# Substitutions in a minibinder against Xaa-Pro aminopeptidase

The target is Xaa-Pro aminopeptidase from *Microbacterium*.

Target sequence: MPHEYVLLTPRLIGLREVAHAVAAAEPSLAYRMDAGGMQIVLLDGDATVLTIVHPVPARPVEVRRLLGEDAPPEAEPRWWVDLVAPWEAEERAARVVAALTAVSDGTARDLAPGGRG

Starting minibinder sequence: MSVILTKETIQEIIEKVKKSGSNPEAIAEKYAKEALKDYFKEDKNGEIPQDPKEAIKGLVEFVIDQVKAEQ

The two are predicted to dock like this:
Amino acid sequence: MPHEYVLLTPRLIGLREVAHAVAAAEPSLAYRMDAGGMQIVLLDGDATVLTIVHPVPARPVEVRRLLGEDAPPEAEPRWWVDLVAPWEAEERAARVVAALTAVSDGTARDLAPGGRG
Amino acid sequence: MSVILTKETIQEIIEKVKKSGSNPEAIAEKYAKEALKDYFKEDKNGEIPQDPKEAIKGLVEFVIDQVKAEQ
């Protein structure tokens, strides 16, 4: 039963920002970068801690749906990053998400399993 | 094809850049390309993953950030 997050960032993020977040929050994790380039998986040995989906341009209507009145006032470009953690890694994943949020100047939202929406 | 990038590999690149004393970006790029070489292999159908230069650039930038932080 995975735990899902969305991270909205004002700038495109990649391996630089992920590496900074890992170094700050969970420095022992390794990175599996899948050949499709669609995600980075953070690993403790063989165990997944967090899957970071490649950013896509955020749609303003979806940003407003996610953030409500906290959405940025203008339709500035934002990047939408899906993040998925297995239940057993919830606390470690949350630390990495918080660090990545800080490094990227982003806004993260925790989505309940089953989608509260 | 996937690639595993570890803390130890990143630290090795950082040390090589520090020992070089010059051209830190070029040295970081050389070793980042080595560390990520299997990530860029074309599969049997000729399909290439998303731009491999972004992964190399990101790793190089992180390495340079760490080297500067130690000075």

Every structure and binding effect described here is predicted by computation rather than measured.

## 1. E61K

The E61K mutant, built from the starting design, is predicted to be the weaker binder. Glu61, in the binder's third helix, rests against target Arg16, and lysine keeps that contact. The likely difficulty is the charge reversal, which puts a positive side chain beside a positive arginine. Glu61 stays.

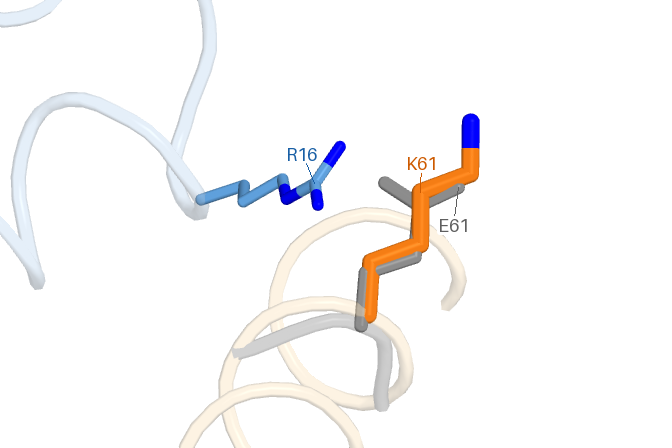
E61K beside target Arg16, with the old side chain in gray, the new one in orange and the target in blue. In every panel, a dashed line is a polar contact in that particular model; the description keeps to bonds found in a majority of the models.

## 2. I4M

The I4M mutant is much like the best design so far in predicted binding. In the binder's N-terminal loop, Ile4 lies against target Arg32, whereas methionine meets target Leu43. Binder Ser2 gains a hydrogen bond to target Asp34, and binder Val3 a contact with target Met33. The exchange appears to balance out and is not adopted.

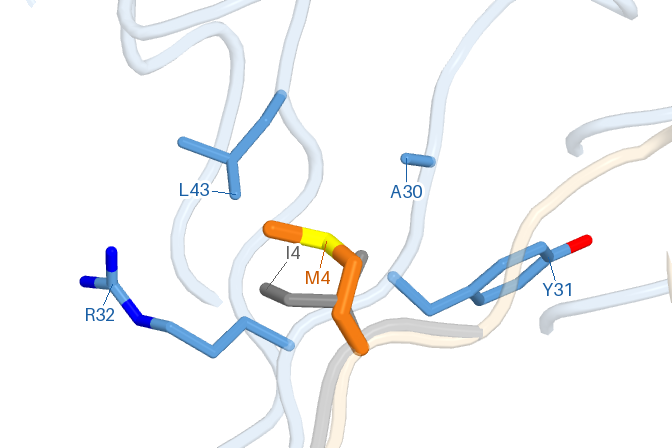
I4M with target Ala30, Tyr31, Arg32 and Leu43.

## 3. K7L

Here K7L lowers predicted binding. Lys7, in the binder's first helix, only grazes target Pro27, while leucine settles against it. A closer nonpolar contact would ordinarily be favorable, so the contacts do not explain the loss. Lys7 is retained.

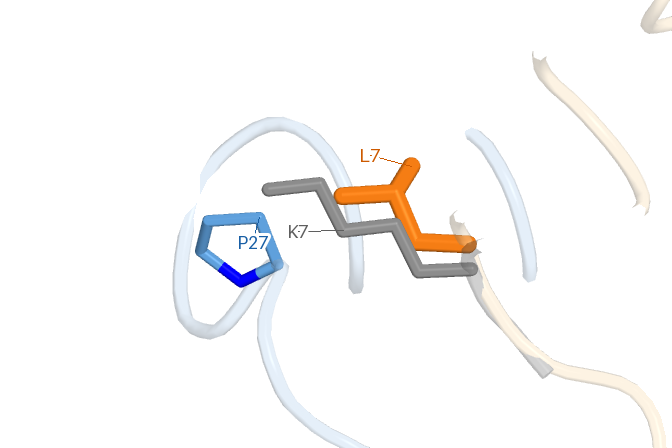
K7L beside target Pro27.

## 4. L59F

Built from the best design so far, the L59F mutant is predicted to bind far more weakly. Leu59 of the binder's third helix makes marginal contact with target Leu15, and phenylalanine engages it more fully. The ring may nevertheless fit poorly in the space leucine occupies, disturbing how the helix sits. The substitution is discarded.

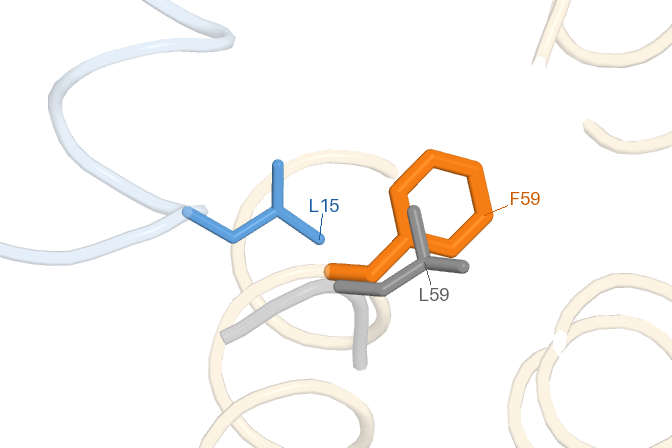
L59F beside target Leu15.

## 5. L59M

The L59M mutant is also a far weaker predicted binder than the best design so far. Methionine, like phenylalanine, increases contact with target Leu15. Since a flexible chain and a rigid ring both fare badly, binder position 59 probably depends on leucine's compact, branched shape as well as its hydrophobicity. Leu59 stays.

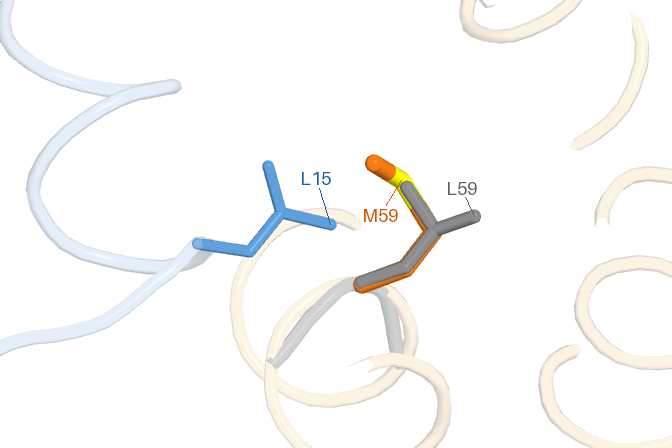
L59M beside target Leu15.

## 6. G58E

G58E sharply lowers computed binding. Gly58, in the binder's third helix, lightly brushes target Leu15 and Arg16. Glutamate presses against target Gly14, Leu15 and Arg16 and hydrogen-bonds to the backbone of the latter two, while binder Val3 gains contact with target Met33. However, the new carboxylate lies near target Glu17. Repulsion and crowding plausibly outweigh the added contacts, and glycine is kept.

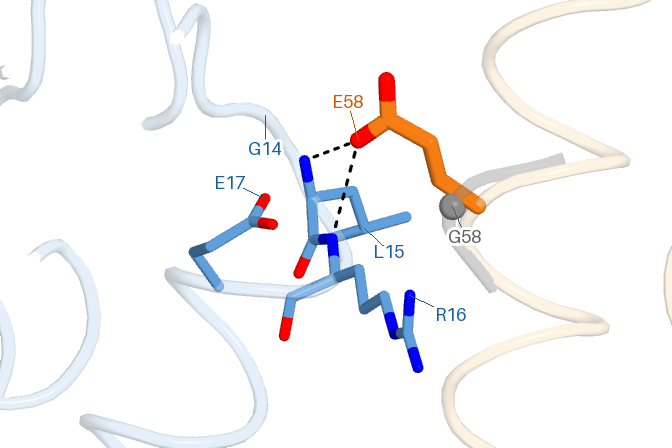
G58E with target Gly14, Leu15, Arg16 and Glu17.

## 7. A55H

The A55H mutant is built from the best design so far, still the starting sequence, and is predicted to be the stronger binder. Ala55, in the binder's third helix, scarcely reaches target Leu15. Histidine extends to target Met33 and Ile40, and its flat ring probably covers nonpolar surface that a methyl group leaves open. A55H is carried forward.

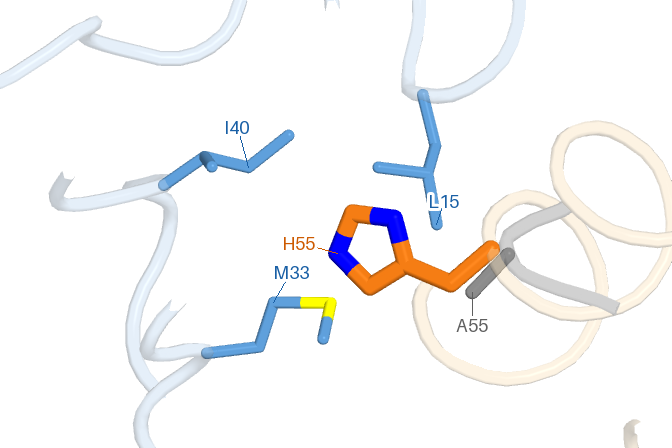
A55H with target Leu15, Met33 and Ile40.

## 8. M1W, V3I and F62S

The mutant combining M1W, V3I and F62S is predicted to bind far more weakly than the best design so far. Beforehand, binder Met1 and Val3 form backbone hydrogen bonds with target Ala35 and Met33, respectively, and Phe62 of the binder's third helix covers target Ala19 and His20. Afterward, the binder cannot be placed reliably on the target. Losing the phenyl ring is a plausible cause, but the three effects cannot be separated. None of the substitutions is kept.

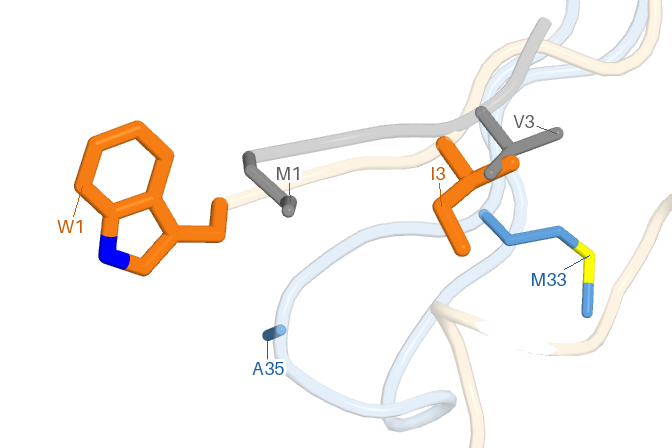
V3I and M1W with target Met33 and Ala35.

## 9. L5W

Here L5W greatly reduces predicted binding. Leu5, in the binder's N-terminal loop, lies against target Tyr31 and Met33 and shares a backbone hydrogen bond with Tyr31. Tryptophan preserves these interactions and reaches target Leu15.

Elsewhere, binder His55 leaves target Ile40 and hydrogen-bonds to the backbone of target Gly37, while binder Ser2 trades its packing against target Asp34 for a hydrogen bond. The bulky indole may be displacing its neighbors at the interface. Leu5 stays.

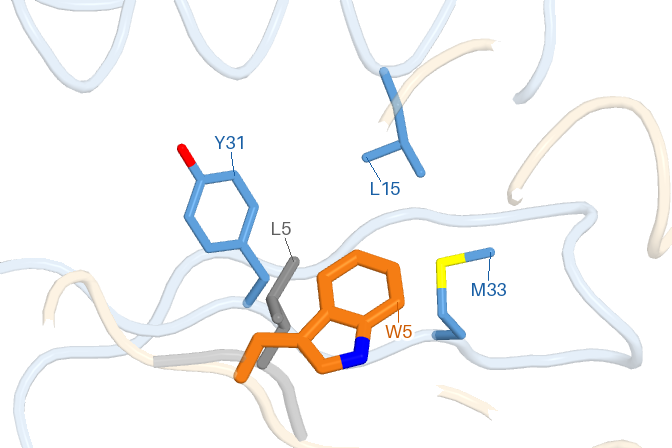
L5W with target Leu15, Tyr31 and Met33.

## 10. L5A, K7M and D65E

Made from the best design so far, the mutant with L5A, K7M and D65E is by far the weaker binder in prediction. Originally, binder Leu5 contacts target Tyr31 and Met33, and binder Lys7 skims target Pro27. Asp65, in the binder's third helix, forms a salt bridge with target Arg16 and both touches and hydrogen-bonds to target His20.

The mutant has no dependable bound arrangement. Alanine removes nonpolar bulk, and glutamate's extra length could misplace the charge, but no single substitution can be blamed. All are dropped.

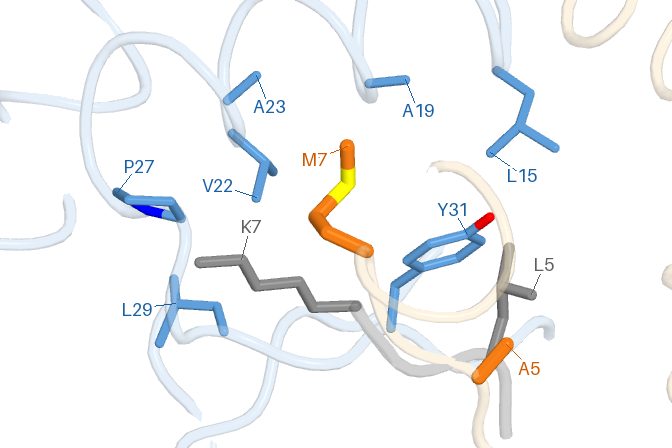
L5A and K7M with nearby target residues, including Leu15, Pro27 and Tyr31.

## 11. P52M

The P52M mutant is a stronger predicted binder than the best design so far. Neither residue at this position in the binder's third helix contacts the target consistently. The neighboring Asp51, however, now rests against target Gly36 and hydrogen-bonds to the backbone of target Gly36 and Gly37. The benefit may be indirect, with removal of the rigid proline letting this part of the helix adjust to the target loop. P52M is carried forward alongside A55H.

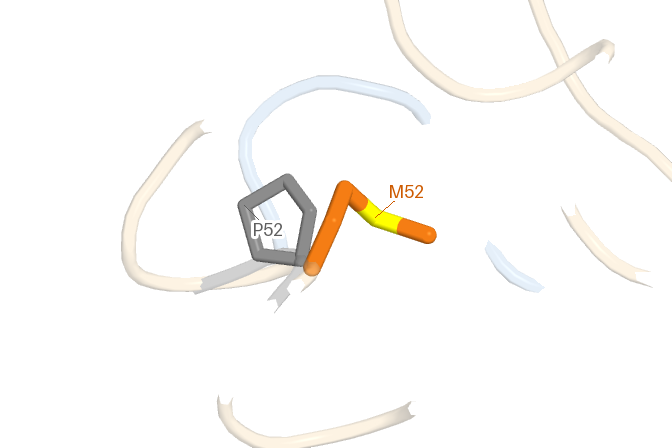
P52M, with no target residue near enough to be drawn.

## 12. D51N

D51N keeps predicted binding about steady. Asparagine removes the charge at binder position 51 but retains a hydrogen bond to the target Gly36 backbone and contact with target Gly37. Binder His55 gains a contact and a hydrogen bond with that same Gly37, and Tyr39, in the binder's second helix, meets target Arg32.

Meanwhile, binder Met1 loses its backbone bond to target Ala35, and binder Ser2 withdraws from target Arg32 and Asp34. Gains and losses seem to cancel, and the mutant is set aside.

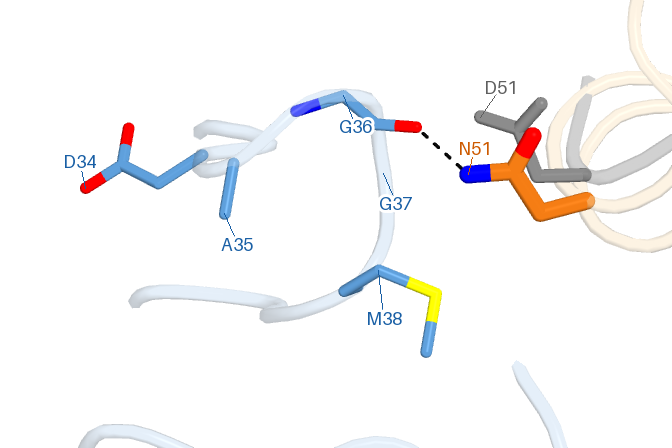
D51N with the target segment from Asp34 to Met38.

## 13. K7W

The K7W mutant, derived from the best design so far, is expected to bind more weakly. Tryptophan exchanges lysine's faint contact with target Pro27 for a firmer one with target Ala23. The hydrogen bonds from binder Met1 to target Ala35 and from binder Asp51 to target Gly36 disappear, as does binder Ser2's contact with target Asp34. Together with K7L, this suggests that added hydrophobic contact is unhelpful here. Lysine stays.

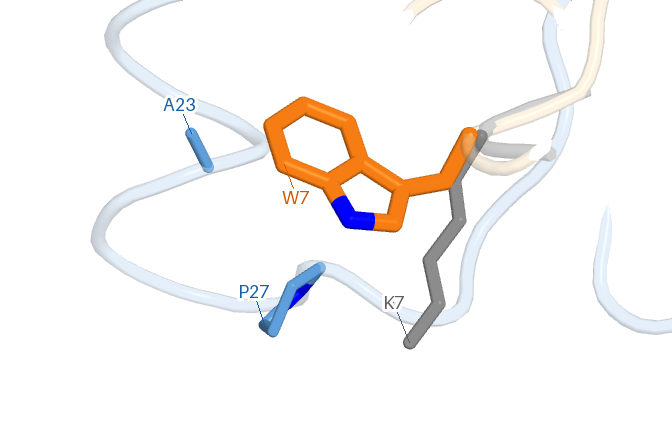
K7W with target Ala23 and Pro27.

## 14. M1Q

The M1Q mutant is essentially level with the best design so far in computed binding. Glutamine keeps the backbone hydrogen bond between the binder's first residue and target Ala35, as is reasonable for an interaction that uses no side chain. Binder Asp51 loses its hydrogen bond to target Gly36 without evident cost. M1Q is not taken forward.

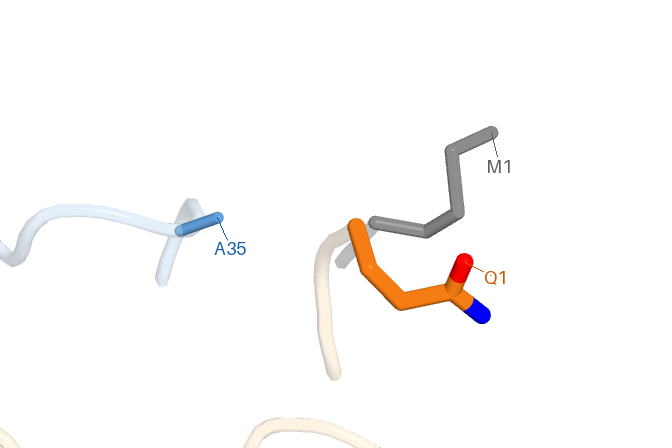
M1Q beside target Ala35.

## 15. F62L

Here F62L severely lowers predicted binding. Binder Phe62 lies across Ala19 and His20 of the target helix, and with leucine the modelled complex becomes too uncertain to assign contacts. Leucine is hydrophobic but lacks the broad aromatic face, which suggests that the ring itself matters. This also fits the earlier mutant containing F62S. Phe62 is retained.

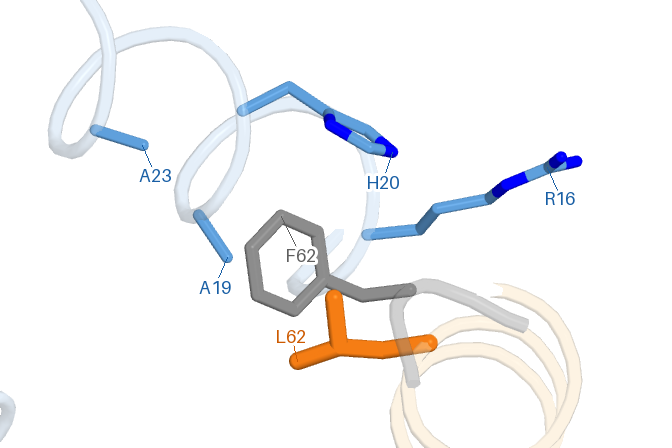
F62L with target Arg16, Ala19, His20 and Ala23.

## 16. L5R, T6I and K7I

Introducing L5R, T6I and K7I into the best design so far gives a far weaker predicted binder. Binder Thr6 and Lys7 originally make only glancing contact with target Ala30 and Pro27, respectively, whereas binder Leu5 is seated against target Tyr31 and Met33. No trustworthy placement emerges for the mutant. A charged arginine probably suits that largely nonpolar patch poorly, although its effect is not isolated. All three substitutions are discarded.

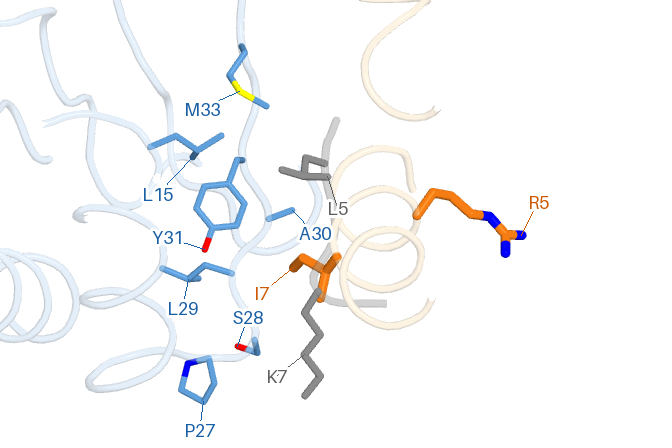
L5R and K7I, with the mutant laid onto the earlier design's pose, near target residues including Pro27, Tyr31 and Met33.

## 17. M1N, S2P and D51N

The mutant carrying M1N, S2P and D51N is a stronger predicted binder than the best design so far. Binder Met1's backbone bond to target Ala35 and binder Ser2's contacts with target Arg32 and Asp34 are lost, and neither replacement holds a stable contact. Binder Asn51 touches target Gly37 without aspartate's hydrogen bonds to that loop.

Binder Ile4 moves from target Arg32 to target Ala30 and Leu43, while binder Tyr39 takes up contact with Arg32. Target Met33 loses its backbone bond with binder Val3 and its contact with binder Leu5.

Proline might favor a different path for the N-terminal loop, but the contacts do not clearly explain the gain. D51N alone changes little, so the credit belongs to the combination, which is carried forward.

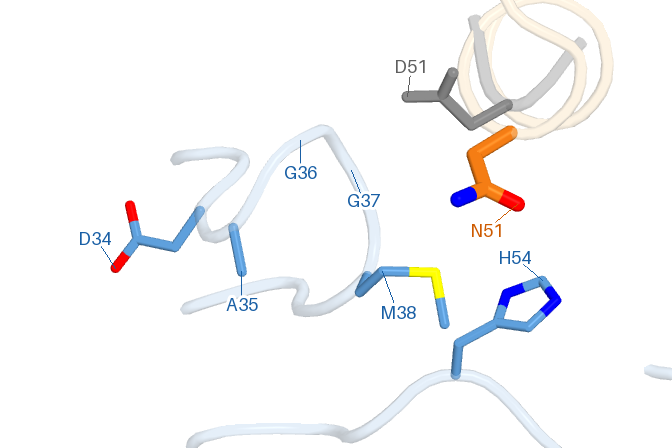
D51N with target Asp34 through Met38 and His54.

## 18. L36F

L36F leaves modelled binding roughly unchanged. Leu36, in the binder's second helix, hardly reaches target Met33, whereas phenylalanine lies against both target Met33 and Leu15. Binder Asn1 gains contact with target Arg32 and hydrogen bonds to target Asp34 and the Met33 backbone. In return, binder Ile4 leaves target Ala30 and Leu43, and binder Tyr39 leaves target Arg32. One set of contacts apparently offsets the other, and Leu36 stays.

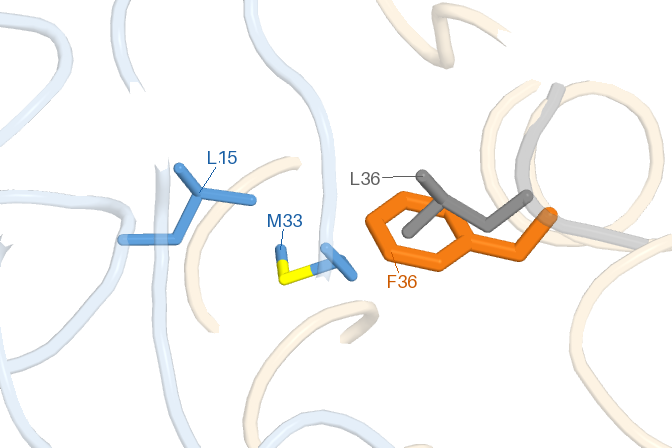
L36F with target Leu15 and Met33.

## The final design and what the target favors

The best design overall is mutant 17, which differs from the start by M1N, S2P, D51N, P52M and A55H. It is predicted to bind far more strongly than the starting design, and its interface is modelled with confidence.

Final minibinder sequence: NPVILTKETIQEIIEKVKKSGSNPEAIAEKYAKEALKDYFKEDKNGEIPQNMKEHIKGLVEFVIDQVKAEQ

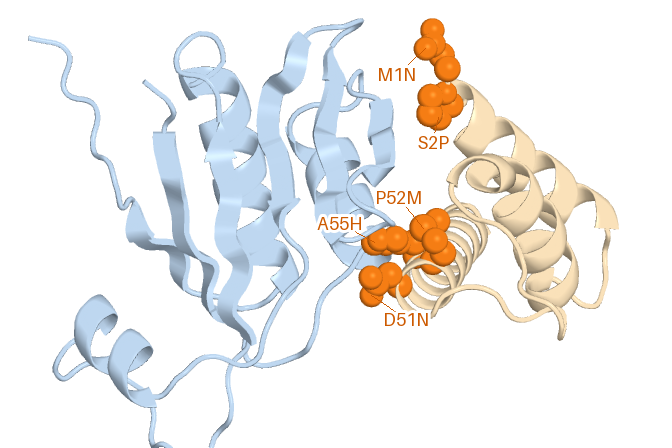
The whole final complex, with the target in pale blue, the binder in pale orange and the side chains that differ from the start as orange spheres.

Against the target helix, the predictions favor an aromatic residue flanked by acids. Binder Phe62 covers target Ala19 and His20, binder Glu61 lies beside target Arg16, and binder Asp65 links Arg16 and His20 through a salt bridge and a hydrogen bond.

Along the target strands, they favor well-fitted, largely nonpolar side chains. Binder Leu5 and Ile10 meet target Tyr31, with Leu5 also supplying a backbone hydrogen bond. Binder Ile4 contacts target Ala30 and Leu43, and binder Tyr39 contacts target Arg32 and Met33. Histidine is preferred to alanine at binder position 55, where it spans target Met33, Gly37 and Ile40 and hydrogen-bonds to the Gly37 backbone. Methionine is preferred to proline at binder position 52 and touches target Met33 in the final complex, while position 51 accepts either aspartate or asparagine beside the target's glycine loop.

The predictions disfavor lysine at binder position 61, glutamate in place of Gly58, leucine in place of Phe62, tryptophan at position 5, phenylalanine or methionine at position 59, and leucine or tryptophan at position 7. Several of these add contacts while weakening predicted binding, so suitable shape and charge appear to matter more to this target than the extent of contact.